Client: The target is an endonuclease/exonuclease/phosphatase domain-containing protein from Microthrixaceae.

Its sequence is: MTQRGVFRVACWNIHHGAPGSTWFAKSESLIAGVAQLDADVVVLCEVDHRVWRSRFRNQTQMLAKRLGYHALFAPARRLTPGWYGNALLSRSLPRRTEVLALPARRGAENRSALLTAIPLGGRAVSVAGAHLQNAGRSGSGRIEAIAQLAVVTAAMAARPNPALITGDFNLTEEFVEPAFAGAGLTAVPTGPTYPYPNARRRIDWMGVRGLKVVSSEAVALYGSDHLAITADLMPAGRDGPQPEK

The starting minibinder is: MRRYTTPSESDEDGEVLDFSITAEIDDERETVRLRITYDPDSPLADELRRRLKQLSKGIRVKVVFSDDDD

Co-folded model of the target and the binder:
């Protein structure tokens, strides 16, 4: 039972469970890291589904089983064998889940967003999780990420409050903050998220609409080359429990 | 100019978005035109149009609606 409508959402690019810049997944470290977030909803980016570098594990189902979550997987790229994509873990059962393919140029990795509604804090909360295009060394993928964020925020404009969007956007504040403002989203305050452990760039984001931020942080967890972000949230205004007056 | 339309163009049995989104990417200018097509008979059409128009506050993003001259 949540404390008067407060719930926790986390986002973590898990680098298929491989710590730092290493290649092979370490399942127990990944499980421990996700458990440490202690979140009601966890949006994960860079999740493997039956890929050799993660020993052909269904990482989404592994985490769900080990940690007691409902789980959704949105494939983005086929890796032969297996898939690479995003996951959402939730203590409550998600409803009306959709996978939205995002614009990508020929030759670029396919990207997707996962859109759903989740009972949180006594309300149905619209949730989107997305992993946007990496800009690359030359910055050539940045316009894709900008277009992808615009598409996700447009899709979320039709969804009811309360709402949130989170993910690895691969974009810094000069691109994300105006997009959030245009979408009526408030950025959850966090610091830099990449690279682990001494992050210098903020490329993982959470934006909320009709939700109040109780607390938030970027969390350096062993198990990836990104920090995770967490936020404790509650419904705000007419769409949620009234705060004490 | 590269064009991409979201899968939200689902048929009559699809319970996806009430509208479709086309992203038109100009690589030379590094800009995105977000073209929105929606059901004009929707009771939320005016409110949705107003919300979506604000997305032009995004850097390098312009929103246009398919029933407008652009």

How do they fit together?

Consultant: These structures and binding effects all come from a model, so experiments might tell a different story. The binder has 70 residues, and any higher number here belongs to the target.

The binder lays a sheet and a helix against an alanine-rich target helix. Its Ile21, Ile25, Val32, Leu34, Leu52 and Leu55 cover a track that includes Ala147, Ala150 and Ala154. Its first strand follows the target from Leu100 to Arg105, while Arg2 forms a salt bridge with Glu144 and Arg51 hydrogen-bonds to the backbone of Ala157.

Client: What do G58N and I59M do?

Consultant: They are predicted to boost binding. Binder Gly58 only grazes target Pro178 and Ala179, whereas asparagine has a side chain to rest on both. Met59 gives up the isoleucine's contacts with Phe175 and Pro178, but neighboring Arg60 settles against Ile146 and Phe175. The loop as a whole may fit better. This candidate becomes the working design.

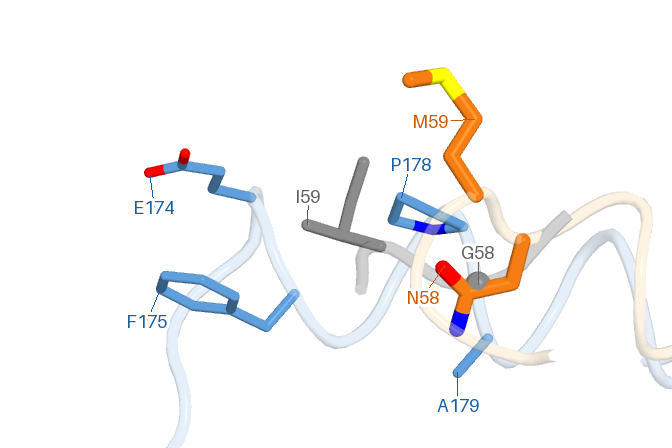
G58N and I59M near target Phe175, Pro178 and Ala179, with old side chains gray, new ones orange and target residues blue. Only one of the repeated predictions is pictured each time, with dashes for its possible hydrogen bonds; the text follows the consensus of the predictions, so the two can differ.

Client: How about E30D with N58Q?

Consultant: The modelled interaction gets weaker, so neither stays. Binder Glu30 forms a salt bridge with target Arg142, which aspartate, one carbon shorter, apparently cannot reach. Gln58 keeps Pro178 but trades Ala179 for Ala181 and Gly182, and binder Arg60 leaves Ile146 and Phe175.

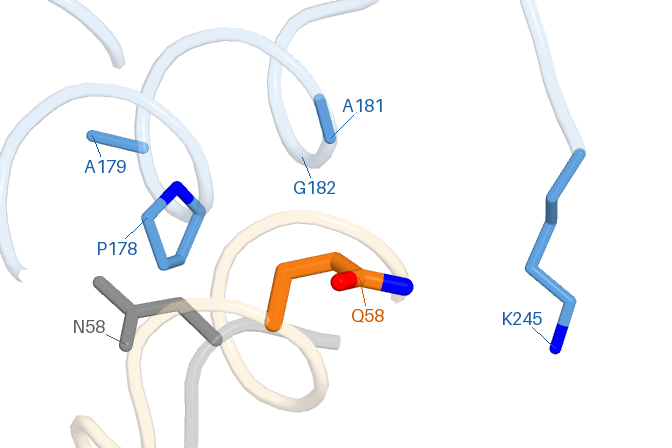
N58Q beside target Pro178, Ala179, Ala181 and Gly182.

Client: And D13M, I21V and K57D?

Consultant: That candidate is far less likely to bind, by the model, and is dropped. Binder Ile21 spans target Val151, Ala154 and Ala155, while the smaller valine reaches only Val151. Positions 13 and 57 offer little contact before or after. The binder also shifts and loses the Glu30 salt bridge, so thinner packing may be only part of the cause.

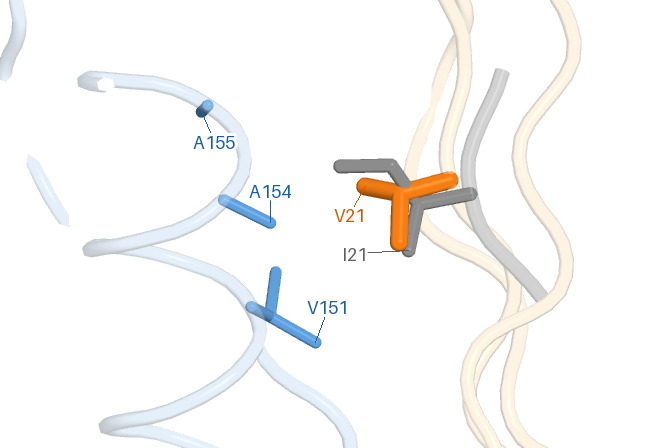
I21V with target Val151, Ala154 and Ala155.

Client: What happens with Y4I, E30Y and R51T?

Consultant: They are predicted to be very harmful and are discarded. The model cannot place this binder reliably, so only the old contacts offer clues. Binder Tyr4 hydrogen-bonds to the target backbone at Ala104 and Arg105, Arg51 does so at Ala157 and Arg159, and Glu30 pairs with Arg142. All three side chains change at once, so blame cannot be assigned.

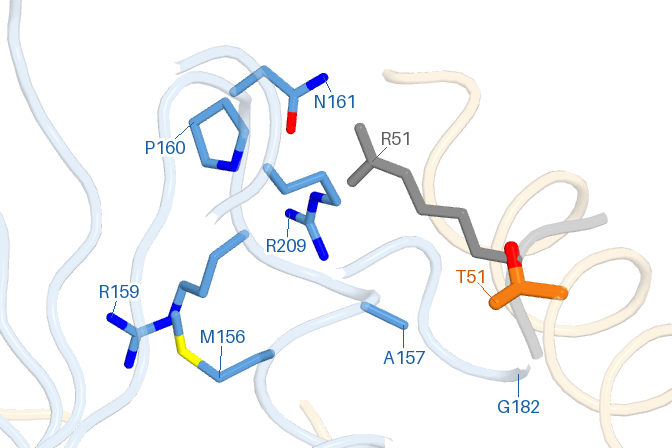
R51T laid onto the earlier pose, near target Ala157 and Arg159.

Client: What about L34F and R51K?

Consultant: The pair is computed to be strongly unfavorable, with no trustworthy placement, and is set aside. Binder Leu34 sits on target Ala150, where a phenyl ring may be too bulky. Lysine keeps Arg51's charge but lacks the branched group that can donate hydrogen bonds to several backbone oxygens. Either could matter.

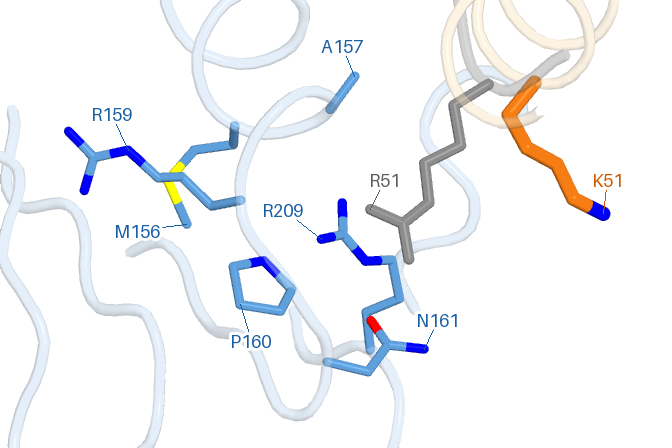
R51K laid onto the earlier pose, near target Ala157, Arg159 and Arg209.

Client: How do Y4F, S8V and S10N fare?

Consultant: The modelled interaction gets stronger, and all three enter the working design. Binder Phe4 loses the tyrosine's hydrogen bonds but lies along target Ala101, Leu102 and Pro103. Val8 reaches Ala155, where serine had no lasting contact, and position 10 stays off the target. Binder Glu9 also gains a backbone hydrogen bond to Glu98. Better nonpolar packing along the first strand is a plausible explanation.

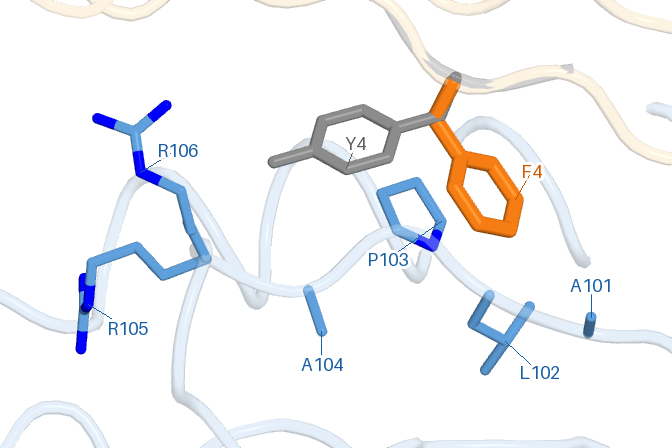
Y4F beside target Ala101, Leu102, Pro103 and Ala104.

Client: Next, L34Y with L55N?

Consultant: These are predicted to diminish binding sharply and are not kept. No dependable arrangement emerges. In the working design, Leu34 covers target Ala150, and Leu55 covers Ala154 and Ala183. Tyrosine may crowd the first spot, while asparagine would bring a polar amide among methyl groups that cannot hydrogen-bond with it.

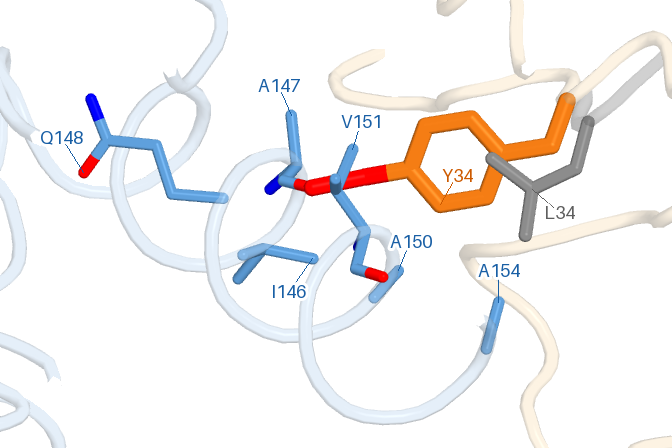
L34Y among target Ala147, Ala150, Val151 and Ala154.

Client: And I21L, E30Y and L55D?

Consultant: By the model, binding becomes much less likely, so the working design stands. The candidate's position is uncertain. Aspartate would put a charge where binder Leu55 meets target alanines, which is probably costly. Tyr30 cannot keep the salt bridge to Arg142, and Leu21 changes the shape offered to Val151.

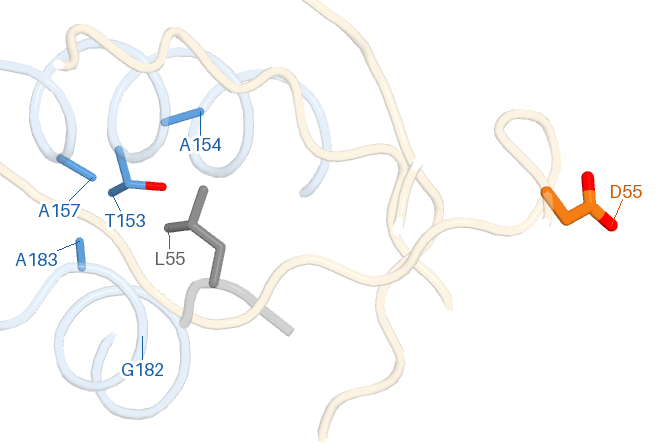
L55D laid onto the earlier pose, near target Thr153, Ala154 and Ala183.

Client: What comes of P7R, E9G and S20T?

Consultant: They are predicted to be helpful and are carried forward. Binder Glu9 holds its negative charge close to target Glu98. Glycine removes that charge while keeping the backbone hydrogen bond, which may relieve repulsion. Arg7, like the proline, only brushes the target, and position 20 stays clear. Binder Leu48 and Leu52 gain contact with Ala157, although Asp11 loses its salt bridge to Arg96.

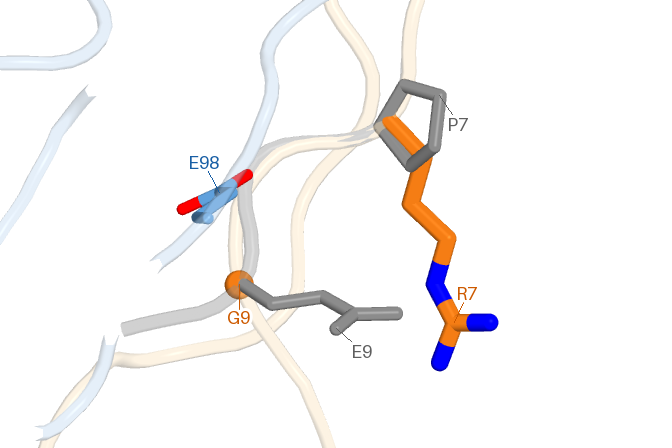
E9G and P7R with target Glu98.

Client: How about F19A and Q54N?

Consultant: This candidate is computed to be unfavorable and is passed over. Binder Phe19 rests on target Ala158, a contact alanine does not keep. Asn54 engages Gly182 more than glutamine did, and Asp13 gains a salt bridge to Arg96, but Ile21 leaves Val151 and Leu55 leaves Thr153 and Ala154. The lost central packing seems to outweigh the gains.

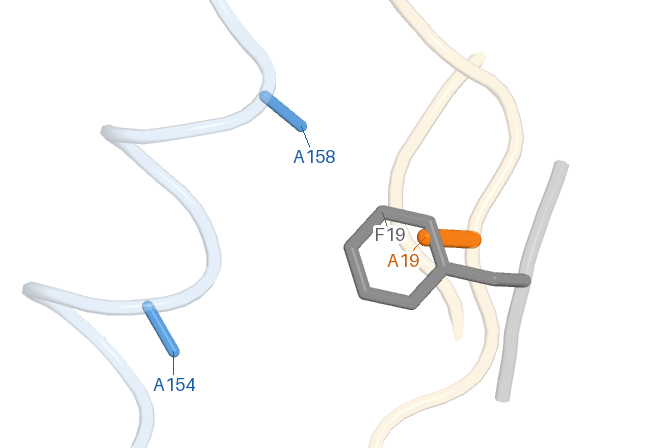
F19A near target Ala154 and Ala158.

Client: What about T31I with R51K?

Consultant: They are predicted to be harmless but bring no clear gain, so neither is adopted. Binder position 31 skims target Ile143 either way. Lys51 still lies against Ala157 without the arginine's hydrogen bonds, so those appear dispensable here. That points toward L34F as the trouble in the earlier pairing with R51K, though the surrounding sequence has since changed.

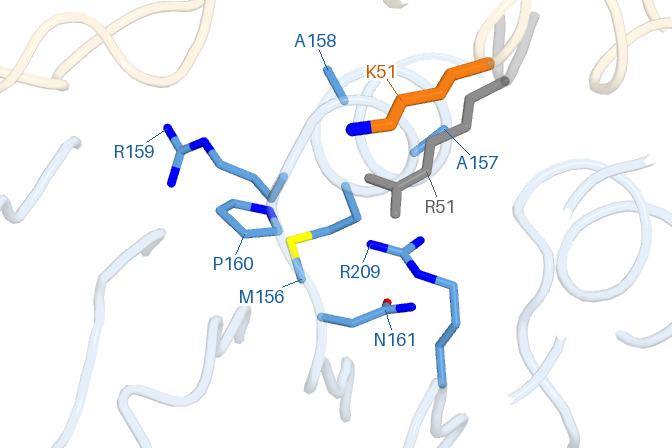
R51K beside target Ala157, Arg159 and Arg209.

Client: And G9Y with D27I?

Consultant: The replacements are predicted to diminish binding and are left out. Binder Tyr9 meets target Pro160 but loses the backbone bond to Glu98. Ile27 removes a negative charge near Glu144, which sounds useful. However, the binder shifts, Arg2 loses its salt bridge to Glu144, and Thr6 lets go of Leu100 and Ala101. Disturbing the first strand may be the cost.

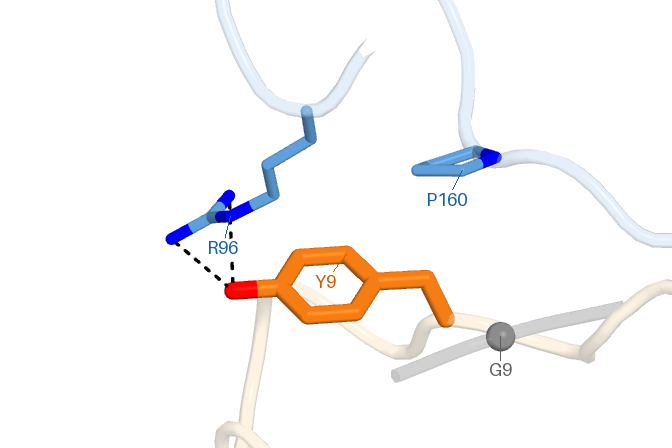
G9Y near target Arg96 and Pro160, with the old binder laid onto the new pose.

Client: What do E15M, D26E and V32L do?

Consultant: The modelled interaction gets far weaker, with no credible placement, and none is retained. Binder Glu15 and Asp26 have little or no target contact, whereas Val32 sits on Ala147. A longer leucine might hold the sheet away from the target helix, but these contacts cannot establish the cause.

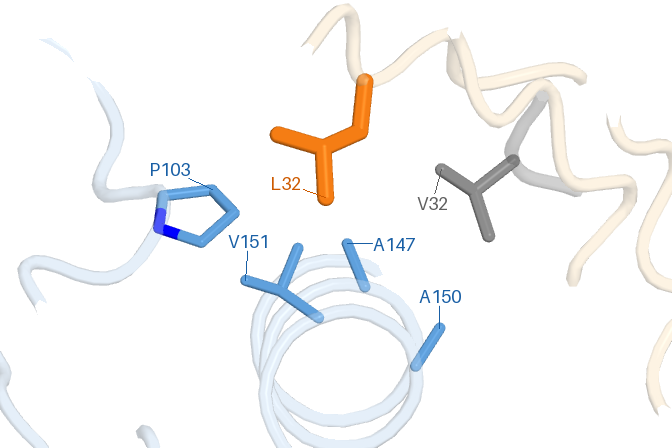
V32L laid onto the earlier pose, near target Pro103, Ala147 and Ala150.

Client: How do F4L, E15D and F19I turn out?

Consultant: They are computed to be highly unfavorable and are dropped. Of binder Phe4's partners, leucine keeps only target Pro103. Ile19 merely grazes the helix where Phe19 rested on Ala158, and position 15 remains off the interface. The aromatic rings probably provide reach and breadth that these smaller side chains lack.

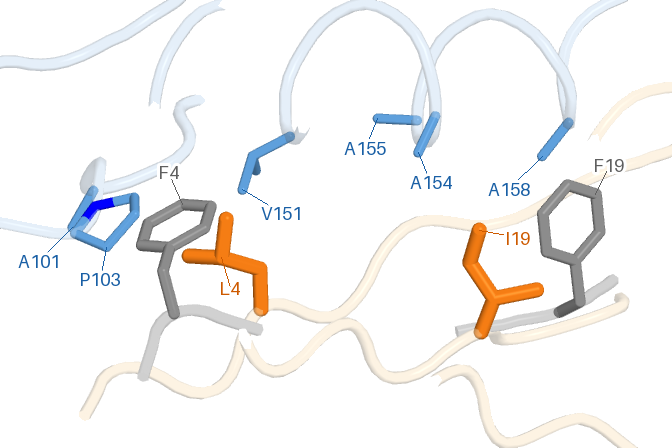
F4L and F19I near target Ala101, Pro103 and Ala158, with the old binder laid onto the new pose.

Client: What about F4V, L34V and N58D?

Consultant: This set is predicted to diminish binding greatly, so the working design is unchanged. The binder moves, and Val4 meets target Leu100 and Val151 instead of Ala101 through Pro103. Val34 scarcely reaches Ala150, Asp58 keeps Pro178 but not Ala179, and Glu30 loses Arg142 and Ile143. Shortening two packing residues may unseat the sheet.

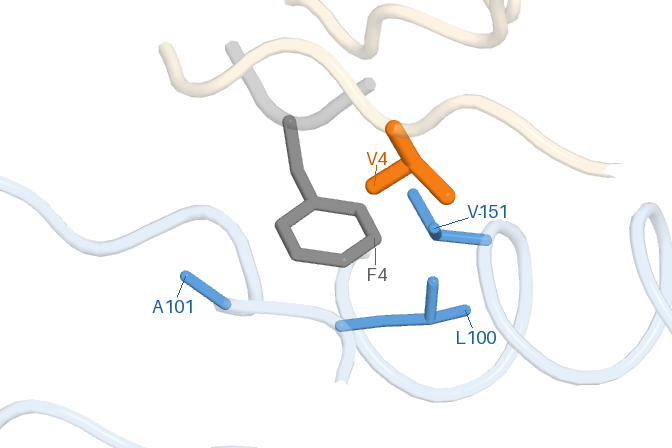
F4V near target Leu100, Ala101 and Val151, with the old binder laid onto the new pose.

Client: And F4R with R7I?

Consultant: The candidate is less likely to bind, by the model, and is not taken up. Binder Arg4 keeps none of the ring's packing. Ile7 gains a hold on target Leu100 and Ala155, but the binder shifts, Arg2 parts from Glu144, and Thr6 loses Leu100 and Ala101. The new nonpolar contact apparently cannot compensate.

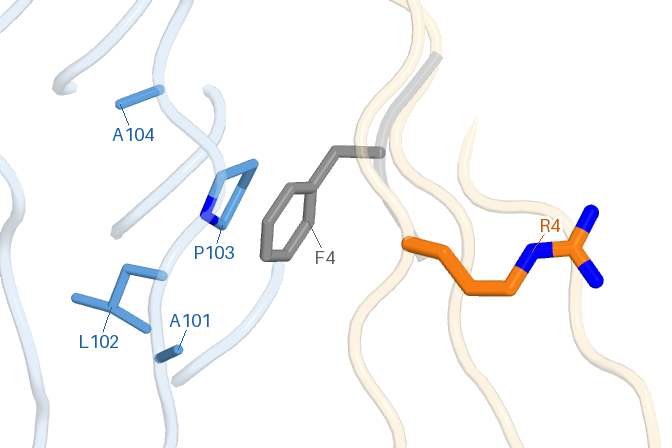
F4R beside target Ala101, Leu102 and Pro103.

Client: What happens with R7K, L34T and V61Y?

Consultant: They are predicted to be severely harmful and are discarded, with no reliable fit to inspect. Threonine would offer target Ala150 a smaller, more polar partner than binder Leu34. Val61 lies at the edge of that same alanine, where tyrosine might crowd. Arg7 has little contact to lose, though no replacement is isolated.

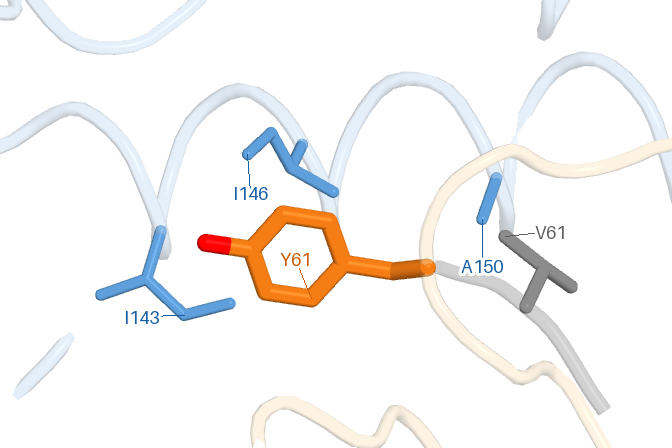
V61Y laid onto the earlier pose, near target Ile143, Ile146 and Ala150.

Client: Which design comes out best overall?

Consultant: It is the working design carrying Y4F, P7R, S8V, E9G, S10N, S20T, G58N and I59M. Its modelled interaction is far stronger than the starting design's, and its interface is predicted with confidence.

Its sequence is: MRRFTTRVGNDEDGEVLDFTITAEIDDERETVRLRITYDPDSPLADELRRRLKQLSKNMRVKVVFSDDDD

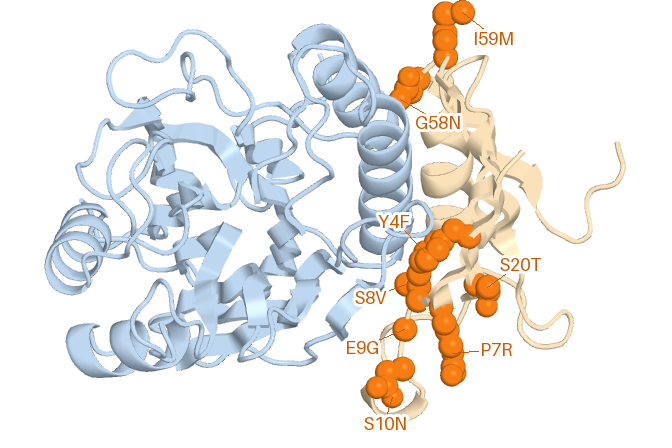
The whole final complex, with the target pale blue, the binder pale orange and side chains that differ from the start as orange spheres.

Client: So what does this target want from a binder?

Consultant: The predictions favor a closely fitted nonpolar face over the target's alanine-rich helix. On the binder, that means Ile25 and Val32 at Ala147, Leu34 at Ala150, Ile21, Leu52 and Leu55 around Ala154, Val8 at Ala155, and Phe19 and Leu48 at Ala158. At the margins, they favor Phe4 along Ala101 through Pro103, backbone hydrogen bonds involving Thr6 and Gly9, and salt bridges from Arg2 to Glu144 and Glu30 to Arg142. Asn58 and Arg60 cover the patch around Phe175 and Pro178, and position 51 appears to accept arginine or lysine.

The predictions argue against losing the rings at binder positions 4 and 19, resizing Leu34, making Leu55 polar, shortening Glu30, or putting an acid beside target Glu98. Since every candidate combines replacements, each preference is an inference, best supported where the pattern recurs, as at Phe4 and Leu34.